The target is a rhodanese domain-containing protein from Actinomycetota.

Target sequence: MAVGTNRRTLEELLDAARARIKQLEPAQAFAEAERGAVLIDIRSDFDRERDGIIPGSLHIPRTVLEWRLDPESSWRNPHVGGLDEQILLLCDHGFSSSFAAANLIDLGFARAGDIVGGFAAWQAAGLPTSPSPRYRRQPGEPAGMRPADP

Starting minibinder: QPGYSAYLYNFLKRQLKYYKDRKENKGDDDDDDDDKDIEYLEDLRELLKQGKDPQEVYNEYQKYFDYQ

All structures and binding effects described here are computed, and none is measured.

The first variant, K63E, is predicted to improve binding. Position 63 in the binder's helix 3 has no lasting contact with the target as either lysine or glutamate, so contacts do not explain why reversing the charge helps. This variant becomes the template, the design on which further swaps are made.

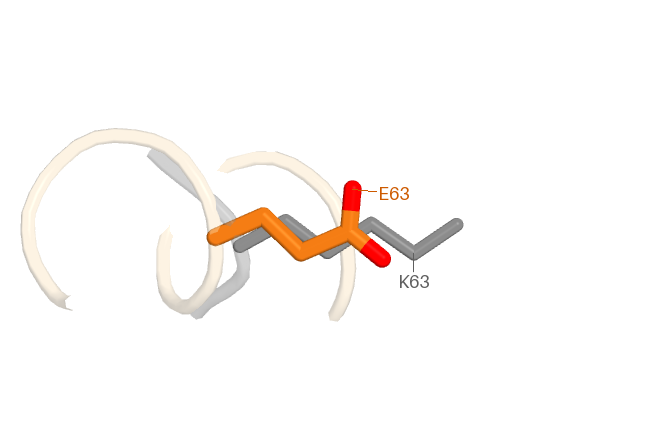
Binder swap K63E, with the old side chain gray and the new one orange; target residues, blue in close-ups, are too distant to appear here. Here and below, any dashes link polar atoms that lie close in one sampled model; the discussion ignores those that don't recur across predictions.

G3A+Y4F+Q15F, all in helix 1, ranks lower than the template. Before the swaps, binder Y4 rests against target F30, P55 and P128, while G3 grazes target F30 and E34, and Q15 grazes target H79 and P139. The variant cannot be placed reliably on the target, and no single swap can be blamed.

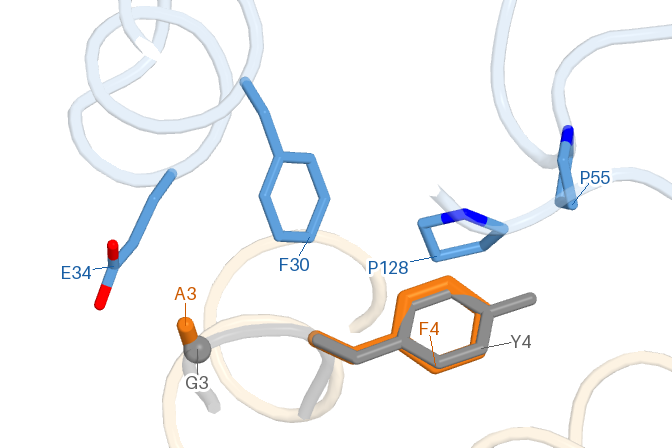
Binder swaps Y4F and G3A beside target F30, E34, P55 and P128.

G3M+N10D+Q15N brings a large predicted loss. In the template, binder N10 hydrogen-bonds to the backbone of target E34. Aspartate lacks asparagine's donor group, and methionine needs far more room than glycine near target F30. Either could matter, but the variant's binding geometry is too uncertain to tell.

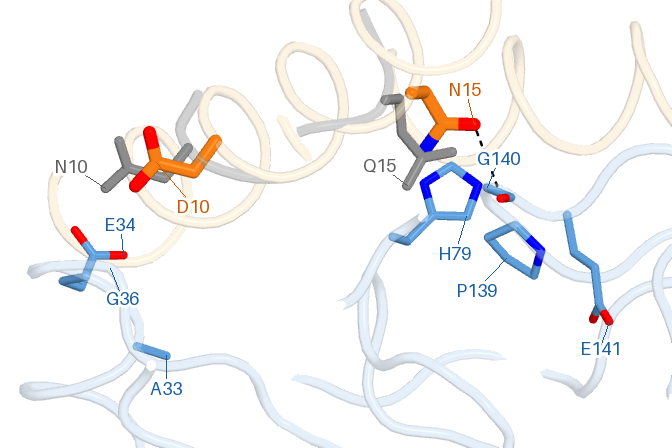
Binder swaps N10D and Q15N with target A33, E34, H79 and P139.

With F11Y+Y18D+F65L, the modelled interaction gets much weaker. All three original rings lie against target loops: binder F11 on G56, Y18 on P78, H79 and G140, and F65 on P139. Prolines and exposed glycine backbone make good seats for flat rings, so a short, charged aspartate at 18 is a plausible culprit. That swap is not tested alone, and no dependable complex emerges.

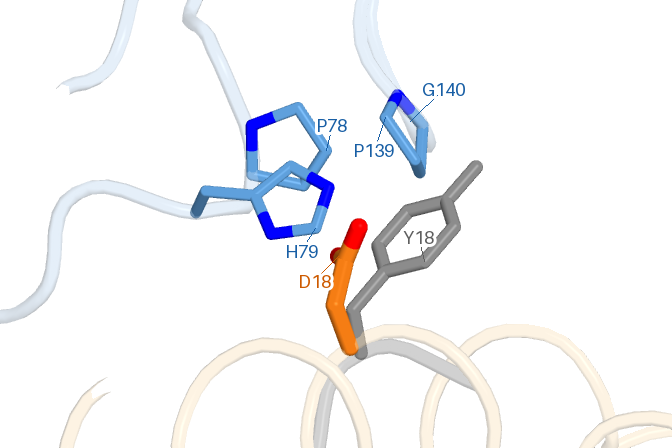
Binder swap Y18D, laid onto the template's pose, near target P78, H79, P139 and G140.

Q62A is predicted to impair binding severely, leaving the binder without a well-defined placement. In the template, Q62 reaches from helix 3 to hydrogen-bond with the backbone of target P131 and lean on P133. Alanine cannot make that side-chain bond and is probably too short to preserve the packing.

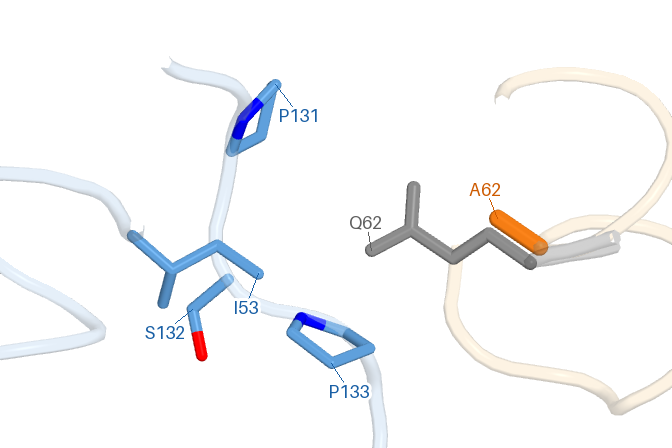
Binder swap Q62A facing target I53, P131, S132 and P133.

Y7V ranks about level with the template. Binder Y7 touches target F30, A33, E34, L39 and P55 and hydrogen-bonds to the P55 backbone, whereas valine keeps only F30, A33 and E34. Its neighbours in helix 1 appear to compensate: L8 now meets target P55, N10 bonds to the backbone of target A33, and F11 reaches target L58. The template keeps Y7.

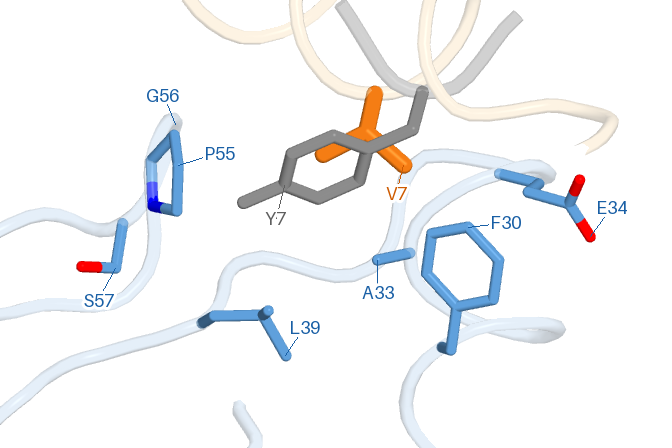
Binder swap Y7V among target F30, A33, E34, L39 and P55.

R14T makes a far poorer predicted binder. From helix 1, the template's R14 forms a salt bridge with target E85 and a hydrogen bond to the backbone of target H79. Threonine has neither the charge nor the reach, which may be why the variant finds no convincing position on the target.

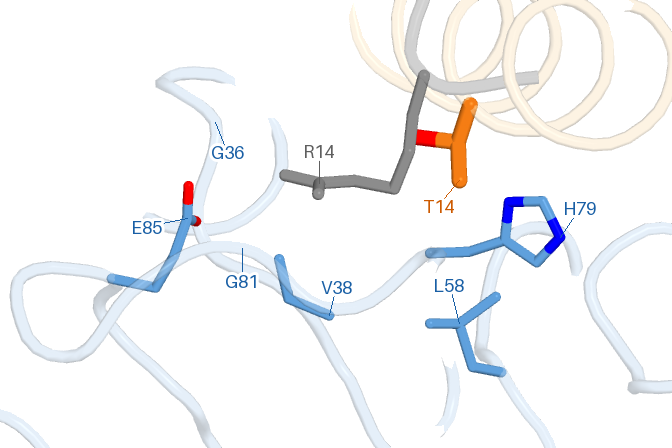
Binder swap R14T with target V38, L58, H79 and E85.

Y19F+Y61H+F65Y ranks far lower. These binder positions gather around target P139: F65 presses against it, Y61 skims it, and Y19 brushes both it and target G140. Making positions 61 and 65 more polar may suit the proline poorly, but there is no trustworthy model of the complex and the swaps cannot be separated.

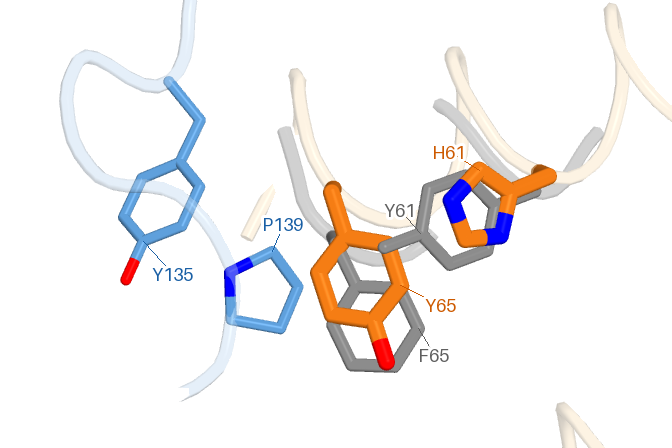
Binder swaps F65Y and Y61H, laid onto the template's pose, near target Y135 and P139.

For G3A+Y7A+Y19F, the predicted loss is large and the binding mode unresolved. Binder G3 and Y19 touch the target only lightly, while Y7 spans the patch from target F30 to P55. Since valine is tolerated at 7, alanine may simply be too small, although the other swaps could contribute.

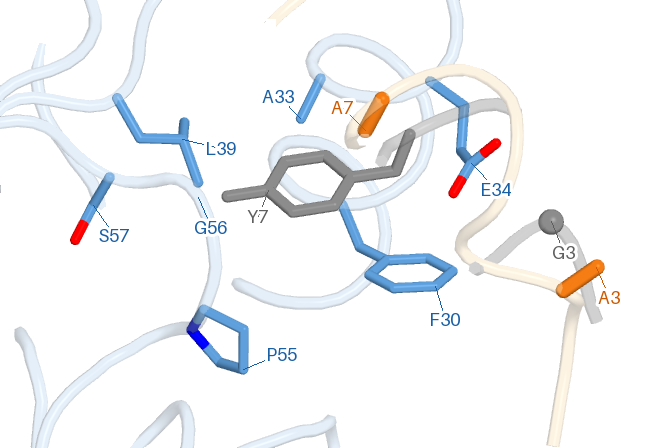
Binder swaps Y7A and G3A against target F30, A33, E34 and P55.

A6G+F11L+Q62I greatly weakens the modelled interaction, and its contacts cannot be read with confidence. Binder A6 only brushes target E34, but glycine could loosen helix 1. Leucine removes the ring lying over target G56, and isoleucine cannot reproduce the hydrogen bond from binder Q62 to the backbone of target P131. Any of these might account for the result.

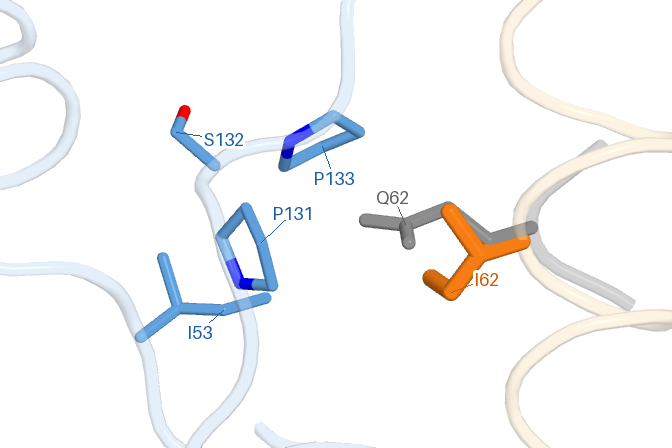
Binder swap Q62I, laid onto the template's pose, beside target I53, P131, S132 and P133.

Y4F+A6R+Y7V is a better predicted binder. Binder F4 keeps target P55 and P128 but gives up F30, and R6 lies against target E34, which alanine only brushed. V7 again covers target F30, A33 and E34 without tyrosine's hydrogen bond. Elsewhere, binder L8 gains target P55, N10 bonds to the backbone of target A33, and Y58 meets target I53. Y7V alone is neutral, so the gain probably involves Y4F, A6R or their interplay with the valine. All three swaps enter the template.

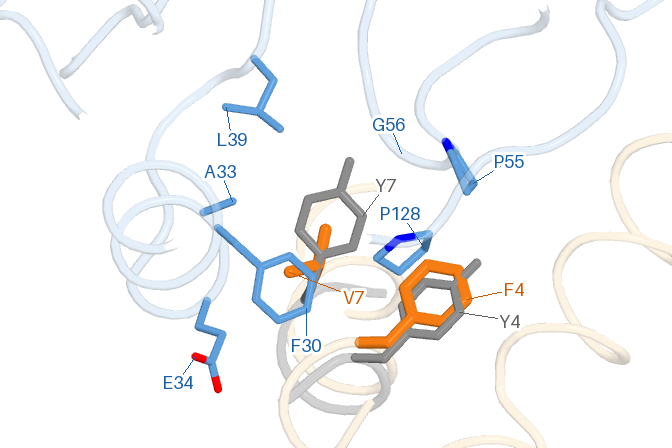
Binder swaps Y7V and Y4F with target F30, A33, E34, P55 and P128.

F65M yields a predicted gain. Methionine sits against target P139, as phenylalanine did. Around it, binder Y18 picks up target P139 and Q62 packs against target P133, while Y61 loses P139 and Y19 loses a hydrogen bond to the backbone of target G140. A flexible nonpolar side chain may let the binder settle better along this loop. M65 is carried forward.

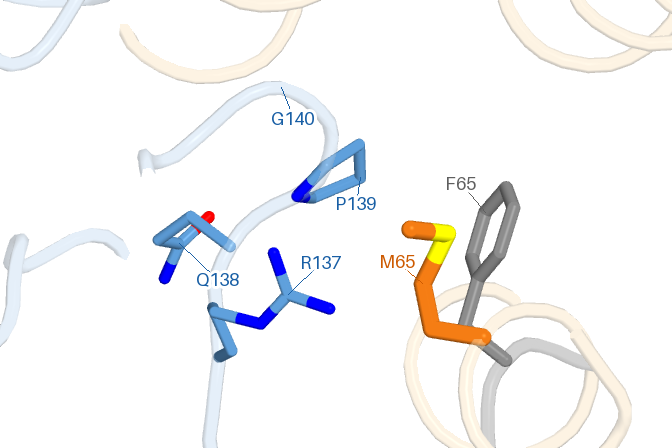
Binder swap F65M next to target R137, Q138, P139 and G140.

F11Q is predicted to impair binding sharply. The template's F11 covers target G56, where the absence of a side chain lets a ring approach the backbone closely. A polar, flexible glutamine is presumably a poor substitute, and the variant has no reliable bound arrangement.

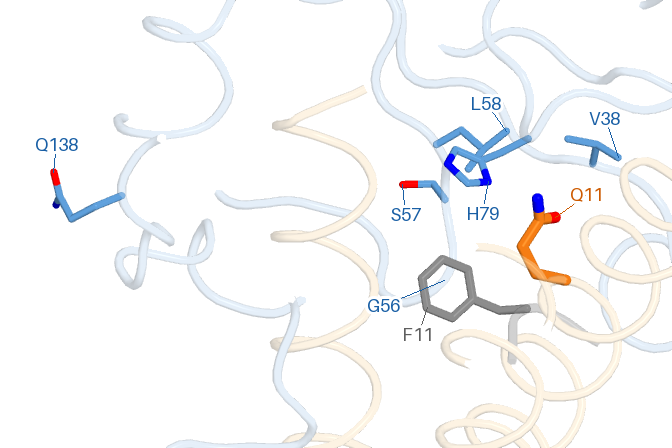
Binder swap F11Q near target V38, G56, S57 and L58.

With G3A+R45M+Q62T, the modelled interaction gets stronger. Binder A3 sets a methyl group against target F30, which glycine hardly reached. T62 retains the contact with target P133, and position 45 in helix 2 has no steady target contact before or after. Binder R6 gains a salt bridge with target E34 and F11 adds target S57, while Q1 leaves target P128. The new packing at position 3 is a plausible contributor, but it is not isolated, and G3A also appears in two losing combinations. This variant becomes the template.

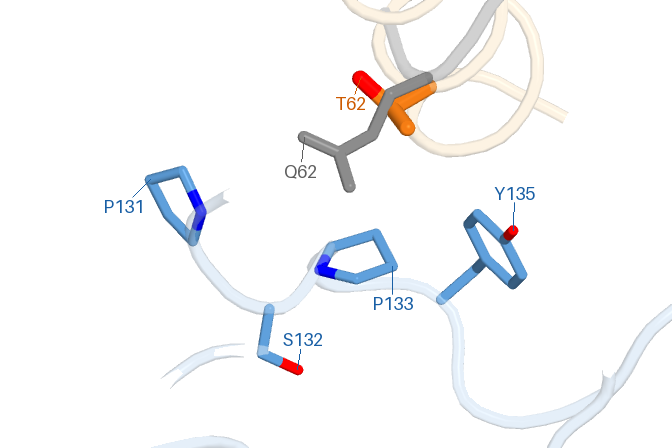
Binder swap Q62T alongside target P131, S132, P133 and Y135.

R22L+D29E+D33R leaves predicted binding essentially unchanged. The positions lie in the binder's helix 1, the following loop and helix 2, respectively, and none engages the target steadily in either form. The template stays as it is.

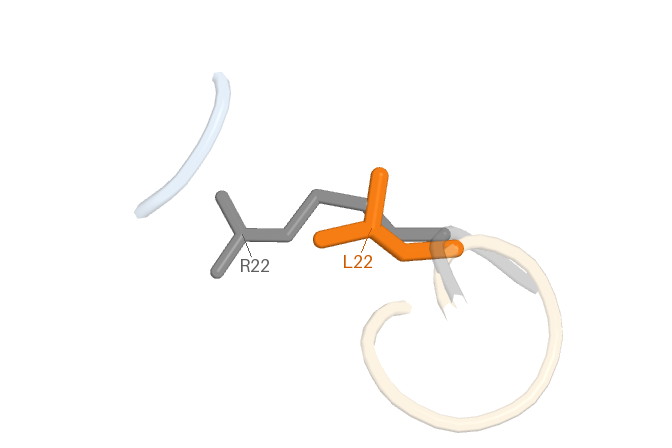
Binder swap R22L, with no target residue near enough to show.

A3G+Q15E+M65F ranks far lower. Binder E15 gains a hydrogen bond to target H79 and packs against P139, where glutamine made only glancing contact, and Q1 settles onto target F30, L127 and P128. However, G3 merely skims target F30 and E34, and F65 slips from target P139 to graze R137. Also lost are binder R6's salt bridge with target E34, F11's contact with target S57 and Y18's hydrogen bond to the backbone of target G140. The two reversions probably cost more than the new contacts return, though harm from E15 cannot be excluded.

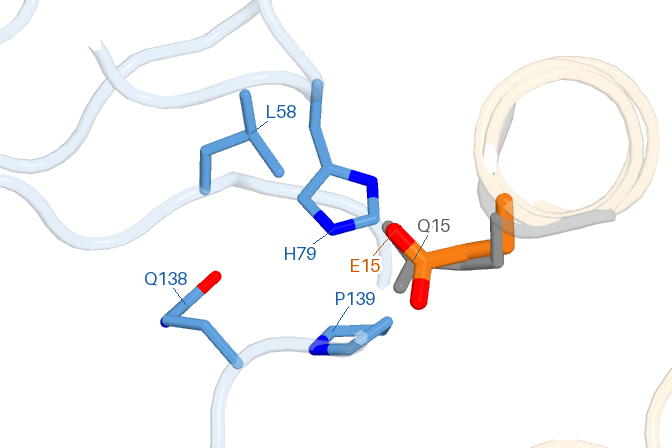
Binder swap Q15E among target L58, H79, Q138 and P139.

The best design overall carries G3A+Y4F+A6R+Y7V+R45M+Q62T+K63E+F65M. It is a far better predicted binder than the starting design, and its interface is modelled with confidence.

Final sequence: QPAFSRVLYNFLKRQLKYYKDRKENKGDDDDDDDDKDIEYLEDLMELLKQGKDPQEVYNEYTEYMDYQ

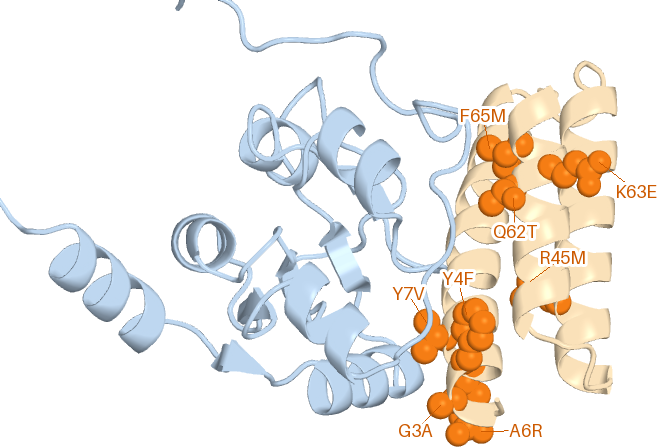
The final complex, with the target pale blue, the binder pale orange and side chains that differ from the start as orange spheres.

Against this target, the predictions favor a largely nonpolar face built from binder helices 1 and 3. Early in helix 1, A3, F4, V7 and L8 together cover target F30, A33, E34, P55 and P128, with valine serving about as well as tyrosine at 7. Polar groups border this patch: binder R6 pairs with target E34, and N10 bonds to the target backbone at A33 and E34. Further along, the models favor a ring at binder position 11 over target G56 to L58, and retain Y18 against target P78, H79, P139 and G140. Between them, the long R14 lies along target V38 and H79 in the final design, so its reach may matter as much as its charge.

In helix 3, the favored design places Y58 on target I53, P55 and S130, T62 on target P133 and a flexible, nonpolar M65 on target P139. Binder Q55 adds a hydrogen bond to target S130, and D66 bonds to the backbone of target R134 and Y135. The clearest swaps to avoid are F11Q, R14T and Q62A, each a large predicted loss by itself. Methionine at 3, glycine at 6, alanine at 7 and aspartate at 10 or 18 are also suspect, though they appear only in combination with other swaps.